Side-chain swaps in a nanobody modelled against a DUF3347 domain-containing protein

The target was a DUF3347 domain-containing protein from Flavihumibacter, possibly a single domain of it.

Target sequence: MAGFSILSVQAQENRNQVLSAYYQLKDALVQGDVKKVAAQAAGFIKEVKQSDLKEINPFKDALLKNAAGMEAGADINGQRKEFAVLSTTMLAFARAAKLDQQAIYVDYCPMKKTYWLSAEKAIKNPYYGATMLSCGSITDTLQ

Starting nanobody, numbered sequentially along the chain: QVQLVESGGGLVQPGRSLRLSCAASGYTFSDGYEAWYRQAPGKQRELVASIQYGDYIIYADSVKGRFTISRDNGKNTVYLQMNSLKPEDTAVYYCNVGANKYWGQGTQVTVSS

Predicted starting complex, target first:
């Protein structure tokens, strides 16, 4: 079924800005850099507040709360705990807003028993970073 | 073939309580994301409560202190205890399982004098 939806290029870019900020935050956690995670969390908060997507409304307060916890976090373990909650909220948002103009890989960490999202098939675990970088598997793909 | 069975809705007077249940079959809860959403006529669907990884719970401001979300992973069931109901709580309530992967058909809650 070929559905023709008139979406402006600008509207599609706005759909992806929160997701792009999420990926930068994920990558900072892979690096295990507390200061970089805090900086990327601030950037993520900015994108969530600026988003004009209606689909973000049920998720906005939750995204902001957990990201604020990451921004203020004193250590990587606390930041990673907040990210686990943020990631399941992001998955719910990504499905509701159909953010999958490009593939979104839903990765599962069996050690943490929770998820993260990735733009890439390669497993780079944000909950363990270099300690267990390739721990996890893709459990779903949004396309 | 995942199925969600919502129950516990109905018509009640203001100040009364209801307990919503949503039982899943064909899907096993895995300490992920389960939630209740609601949609009143002419309004957007809104999050009421979610219970997430590590039993992390989020409530909408409008229901804090009145509603309680919980789950029993052994029964694949998520609950919403709704106390001190107000006319503004009138809506179709939707169960959400697996971080918006599966949605129930909704159960009507009507609070009227």
């Amino acid at each position: 079924m070929a559905g023709f939806s008139i979406l402006s290029v600008q509207a599609q870019e706005n759909r992806n800005q929160v997701l792009s900020a999420y990926y930068q935050l994920k990558d900072a956690l892979v690096q295990g850099d507390v200061k970089k995670v805090a900086a990327q969390a601030a950037g993520f908060i900015k994108e969530v507040k600026q988003s004009d997507l209606k689909e973000i409304n049920p998720f906005k307060d939750a995204l902001l709360k957990n990201a604020a916890g990451m921004e203020a976090g004193a250590d990587i373990n606390g930041q990673r705990k907040e990210f686990a909650v943020l990631s399941t909220t992001m998955l719910a948002f990504a499905r509701a807003a159909k953010l999958d103009q490009q593939a979104i890989y839903v990765d599962y960490c069996p050690m943490k028993k929770t998820y993260w999202l990735s733009a890439e098939k390669a497993i780079k675990n944000p909950y363990y970073g270099a300690t267990m970088l390739s721990c996890g598997s893709i459990t779903d793909t949004l396309q | 073939q995942v199925q969600l069975v919502e129950s516990g809705g109905g018509l009640v007077q203001p100040g009364r309580s209801l307990r919503l249940s949503c039982a899943a079959s064909g899907y096993t809860f895995s300490d992920g994301y389960e939630a209740w959403y609601r949609q009143a006529p002419g309004k957007q669907r809104e999050l009421v409560a979610s219970i997430q990884y590590g039993d992390y719970i989020i409530y909408a401001d409008s229901v804090k202190g009145r509603f309680t979300i919980s789950r029993d992973n052994g029964k694949n069931t998520v609950y919403l205890q709704m106390n001190s109901l107000k006319p503004e709580d009138t809506a179709v309530y939707y169960c959400n399982v697996g971080a918006n992967k599966y949605w129930g058909q909704g159960t009507q809650v009507t609070v009227s004098s």

Nothing was measured experimentally, and all structures and binding effects were computational predictions.

1. The first candidate carried Tyr56Pro in CDR2 and was disfavored by the calculation relative to the starting nanobody, which remained the template, the best design so far. Proline removes an aromatic ring and restricts the backbone, but neither sequence could be placed reliably on the target, so no contact explained the difference.

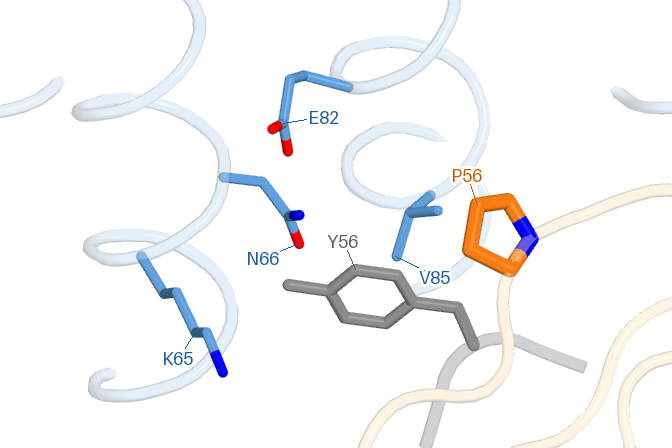
Tyr56Pro is shown with the old side chain in gray, the new one in orange, and target Lys65, Asn66, Glu82 and Val85 in blue. Dashes in these pictures mark polar contacts in a single prediction; the discussion ignores those that don't recur across predictions.

2. Gly54Asp, also in CDR2, was favored by the calculation and entered the template. Whereas the glycine version had no dependable binding geometry, this candidate could be positioned, with the aspartate just grazing target Lys81. An acid suits a neighboring lysine, but so marginal a contact did not by itself explain the gain.

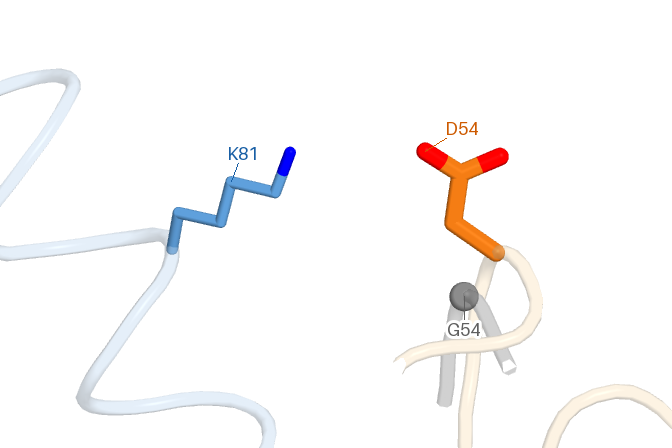
Gly54Asp is shown beside target Lys81.

3. The CDR3 swap Lys101Asp was strongly disfavored. In the template, binder Lys101 formed a salt bridge with target Asp140 and lay against target Arg95, despite their shared positive charge. With aspartate, no reliable complex emerged. The swap probably replaced the attraction to Asp140 with repulsion, which any pull toward Arg95 did not offset.

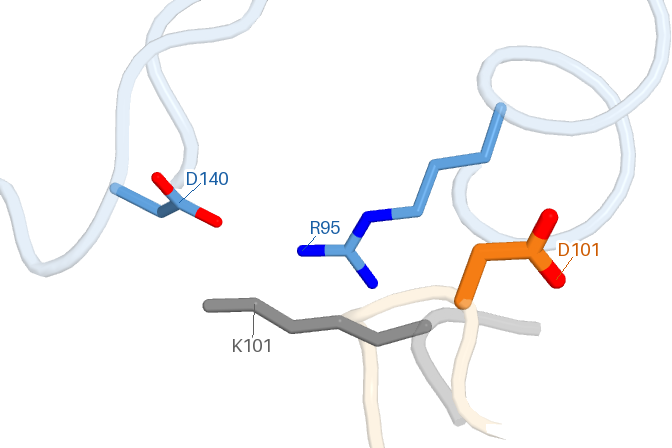
Lys101Asp is laid onto the template's pose, with target Arg95 and Asp140.

4. With Gly98Ile in CDR3, the calculation disfavored the candidate, and glycine was kept. Both residues made a hydrogen bond to target Arg95 through their backbone, an interaction that needs no side chain. Isoleucine thus added bulk without a new partner, although the unchanged contacts left the penalty unexplained.

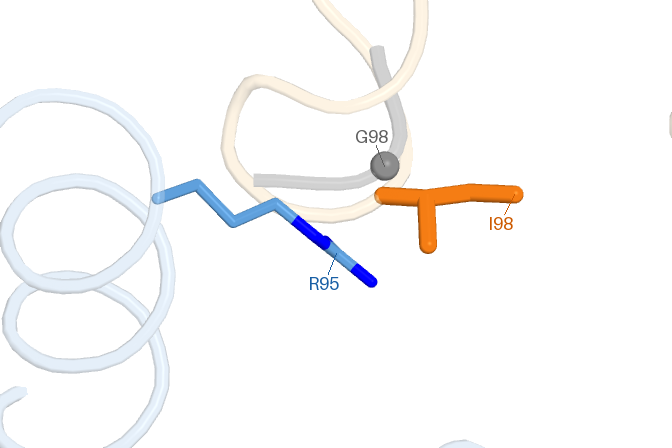
Gly98Ile appears with target Arg95.

5. Tyr56Arg in CDR2 was heavily disfavored by the calculation. The template's tyrosine hydrogen-bonded to target Asn66 and rested on target Val85, whereas the arginine candidate had no well-defined placement. A flexible, charged side chain was presumably a poor substitute for a ring that could serve both a polar and a nonpolar neighbor.

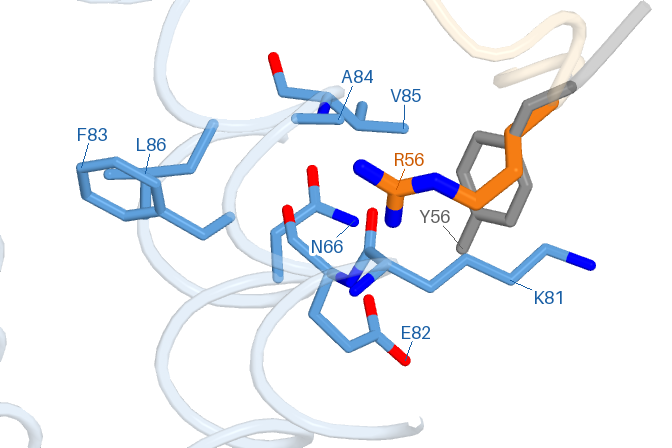
Tyr56Arg is superimposed on the template's pose, among target residues including Asn66, Lys81 and Val85.

6. The next candidate, Asn100Tyr in CDR3, was strongly favored and became the template. Asparagine had touched target Phe59 and Ala92 and hydrogen-bonded to the Ala92 backbone. Tyrosine gave up that bond but kept both neighbors and extended over target Arg95 and Ala96. Elsewhere, binder Tyr56 gained contact with target Lys65, while binder Tyr37 left target Phe59. Broader coverage of the helix may have contributed to the gain.

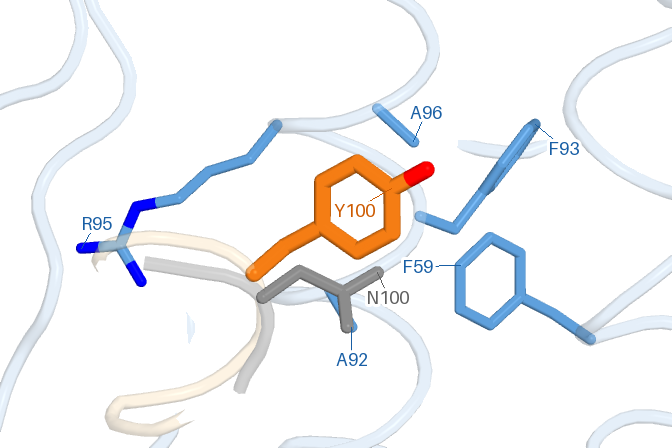
Asn100Tyr is drawn with target Phe59, Ala92, Phe93, Arg95 and Ala96.

7. Gln52Phe in CDR2 was disfavored by a wide margin. The glutamine had hydrogen-bonded to target Thr88 and Thr89, which a phenyl ring cannot do, and the candidate could not be positioned with any certainty. In this template, the ring apparently found no arrangement that compensated for the lost bonds.

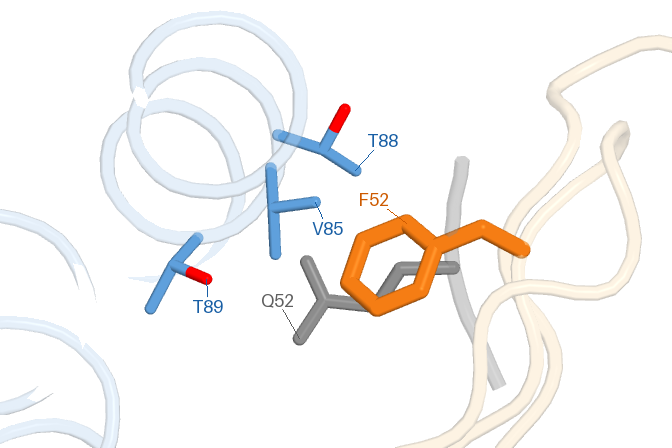
Gln52Phe is shown near target Val85, Thr88 and Thr89.

8. At the adjacent CDR2 position, Tyr53Leu was strongly favored by the calculation and was carried forward. Leucine retained the tyrosine's contacts with target Ala84 and Val85 but not with Thr114. Binder Asp31 in CDR1 now lay against target Tyr115 and hydrogen-bonded to it, and binder Gln52 reached target Ala62, although binder Tyr56 lost target Val85. The smaller side chain plausibly suited this nonpolar patch and let the neighboring loops settle differently.

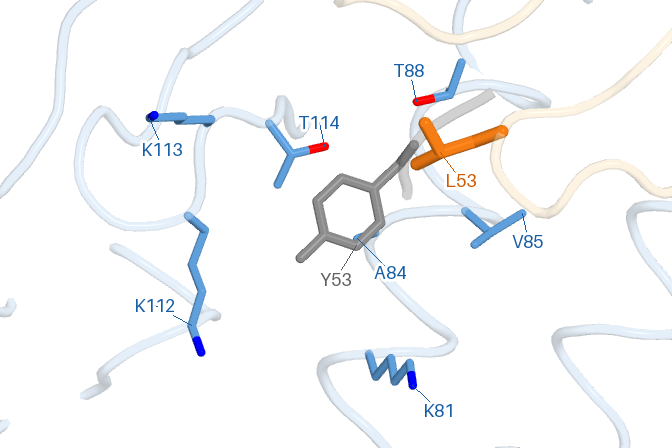
Tyr53Leu appears among target residues including Ala84, Val85 and Thr114.

9. The candidate bearing Tyr100Phe in CDR3 was strongly disfavored. Tyrosine had covered target Phe59, Ala92, Arg95 and Ala96, and removing only its hydroxyl left no trustworthy model of the complex. The polar tip may have mattered, but no hydrogen bond had been identified for it, so the contacts did not explain a loss this large.

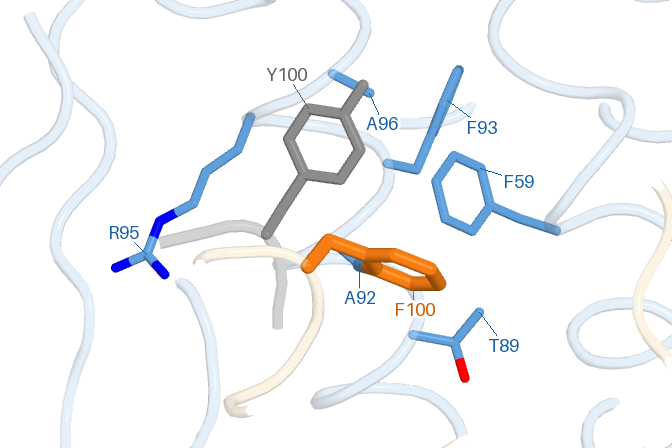
Tyr100Phe is shown with target residues including Phe59, Ala92, Arg95 and Ala96.

10. When Asp54Gln was introduced in CDR2, the calculation disfavored it sharply. By this stage, the template's aspartate formed a salt bridge with target Lys65 and touched target Val85. Glutamine made neither contact and leaned on target Lys81 instead. Binder Tyr56 regained target Val85, while binder Gln52 lost target Ala62. Removal of the charge pair was the likeliest cost.

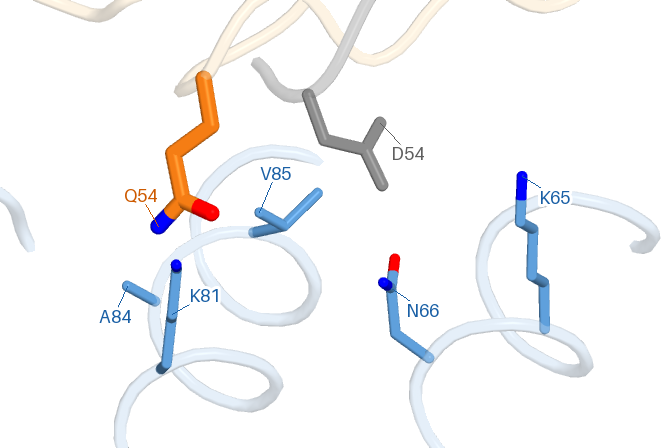
Asp54Gln is drawn with target Lys65, Asn66, Lys81, Ala84 and Val85.

11. Lys101Glu in CDR3 was strongly disfavored, and lysine stayed. The template's salt bridge to target Asp140 and its contact with target Arg95 gave way to an uncertain placement. Since glutamate is longer than aspartate and both fared badly, the negative charge seemed a better explanation than insufficient reach.

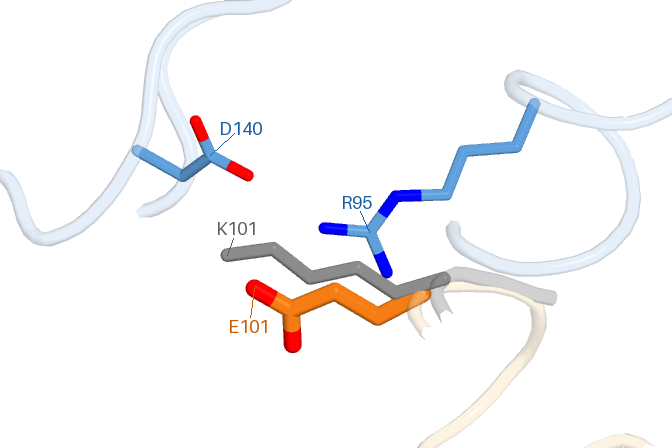
Lys101Glu is overlaid on the template's pose beside target Arg95 and Asp140.

12. Asp54Leu in CDR2 was disfavored by the calculation. Leucine kept the contact with target Val85 and added target Lys81, but could not form the salt bridge to target Lys65, and binder Gln52 again lost target Ala62. Its aliphatic fit against the valine may have made it less costly than glutamine, without replacing the charge.

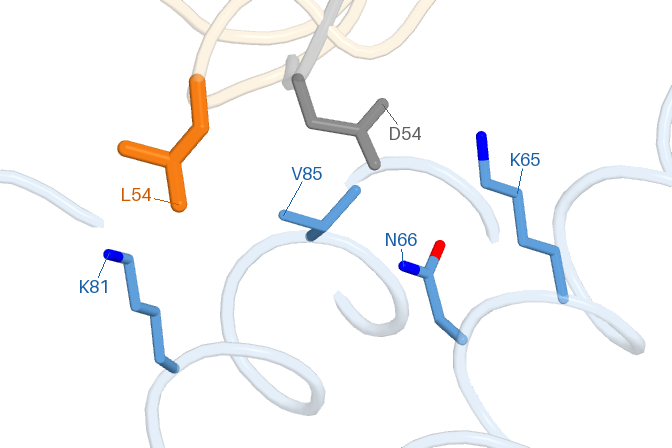
Asp54Leu appears alongside target Lys65, Asn66, Lys81 and Val85.

13. Gln52Phe, made in CDR2 of the current template, was favored and retained. Here glutamine touched target Ala62 and hydrogen-bonded to Thr89, but no longer to Thr88. Phenylalanine lay against target Phe59, Ala62 and Thr89. This candidate differed from the seventh only by Tyr53Leu, so the reversal depended on that neighbor. With leucine present, there was probably less hydrogen bonding to lose and a better seat for the ring.

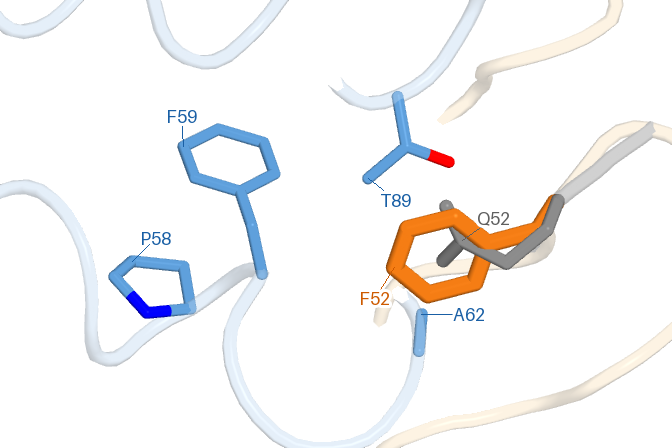
Gln52Phe is shown with target Pro58, Phe59, Ala62 and Thr89.

14. In CDR1, Tyr33Trp was heavily disfavored. Tryptophan met the same target residues as tyrosine, Phe59 and Ala92, but binder Tyr100 lost its own contact with Phe59. The larger ring may have crowded a patch that several binder aromatics already shared, displacing a neighbor while reaching nothing new.

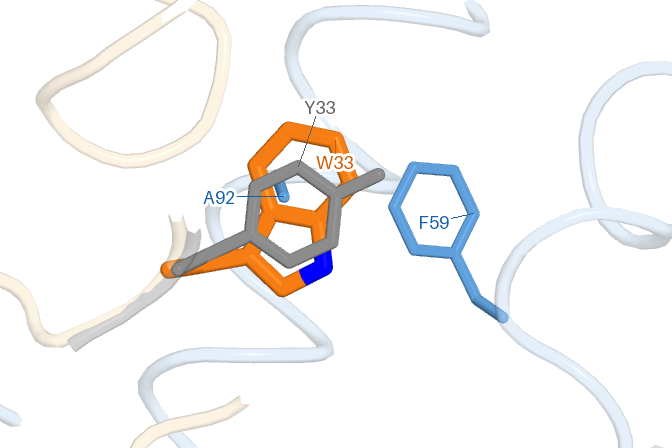
Tyr33Trp is drawn beside target Phe59 and Ala92.

15. For Asp54Tyr in CDR2, the calculation strongly disfavored the change. The template's aspartate now hydrogen-bonded to target Asn66 in addition to pairing with Lys65 and touching Val85. Tyrosine rested on target Lys81 and Val85 and made neither polar interaction. As with glutamine and leucine, contact with Lys81 appeared to be a poor exchange for the salt bridge.

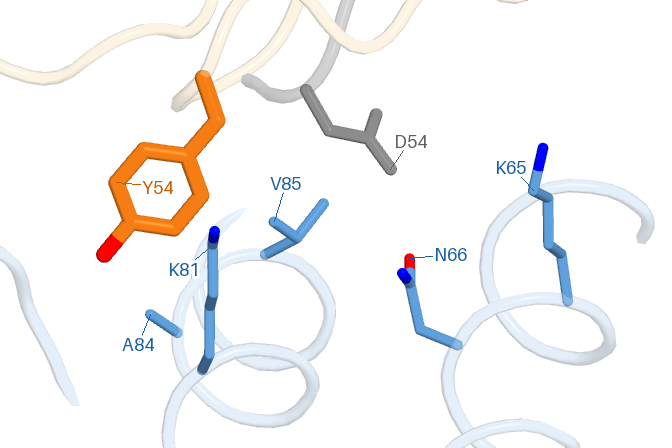
Asp54Tyr is shown among target Lys65, Asn66, Lys81, Ala84 and Val85.

16. The CDR3 swap Tyr100Gly was disfavored. Where tyrosine had spread across target Phe59, Ala92, Arg95 and Ala96, glycine only brushed Ala92 and Arg95, and binder Ala99 also lost contact with Ala92. Reduced coverage was a likely cause. The contacts did not show why the penalty was milder than that for phenylalanine, which had been tested in an earlier template.

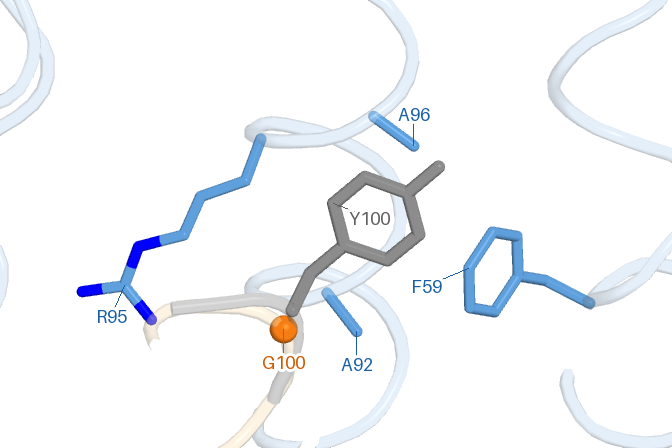
Tyr100Gly appears with target Phe59, Ala92, Arg95 and Ala96.

17. Leu53Ile in CDR2 was disfavored by the calculation, leaving the template unchanged. Isoleucine preserved leucine's contact with target Val85 and added target Thr88, but binder Asp54 lost its hydrogen bond to target Asn66. Branching closer to the backbone may have shifted the loop enough to disturb that neighbor.

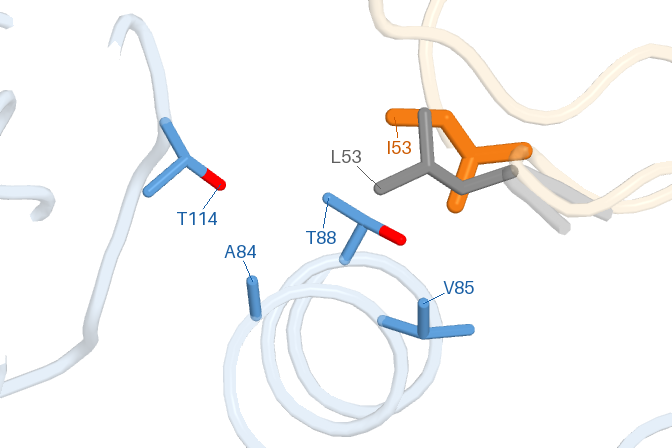
Leu53Ile is drawn with target Ala84, Val85, Thr88 and Thr114.

The best design overall was the thirteenth candidate, which combined Gln52Phe, Tyr53Leu, Gly54Asp and Asn100Tyr. It was strongly favored over the starting nanobody and had a well-defined predicted interface.

Final sequence: QVQLVESGGGLVQPGRSLRLSCAASGYTFSDGYEAWYRQAPGKQRELVASIFLDDYIIYADSVKGRFTISRDNGKNTVYLQMNSLKPEDTAVYYCNVGAYKYWGQGTQVTVSS

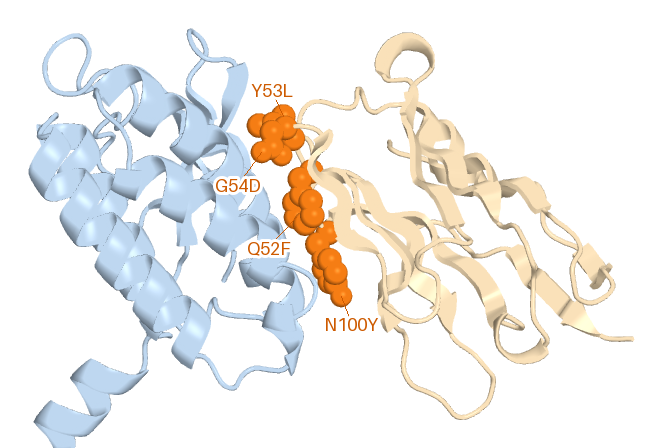
The whole final complex is shown with the target in pale blue, the binder in pale orange and the side chains that differ from the start as orange spheres.

Taken together, the predictions favored a binder that gathered aromatic rings around target Phe59 and the nearby helical alanines, using Tyr33, Phe52 and Tyr100. Phenylalanine at binder position 52 was favored only once position 53 held leucine, which suited the surface at target Val85 better than tyrosine or isoleucine. Complementary charges accompanied this packing, with binder Asp54 meeting target Lys65 and Asn66, and binder Lys101 pairing with target Asp140.

In the modelled complex, further support came from binder Tyr56 on target Ala62 and Lys65, binder Asp31 on target Tyr115, and the binder's framework Leu47 on target Pro58. The backbones of binder Gly98 and Ala99 hydrogen-bonded to target Arg95. Binder positions 31, 47 and 99 were never varied, so their preferences remained unknown.

On the binder, the predictions disfavored an acid at 101, neutral replacements for Asp54, proline or arginine at 56, and added bulk at 33 or 98. At position 100, they favored tyrosine over asparagine, glycine and even the closely related phenylalanine.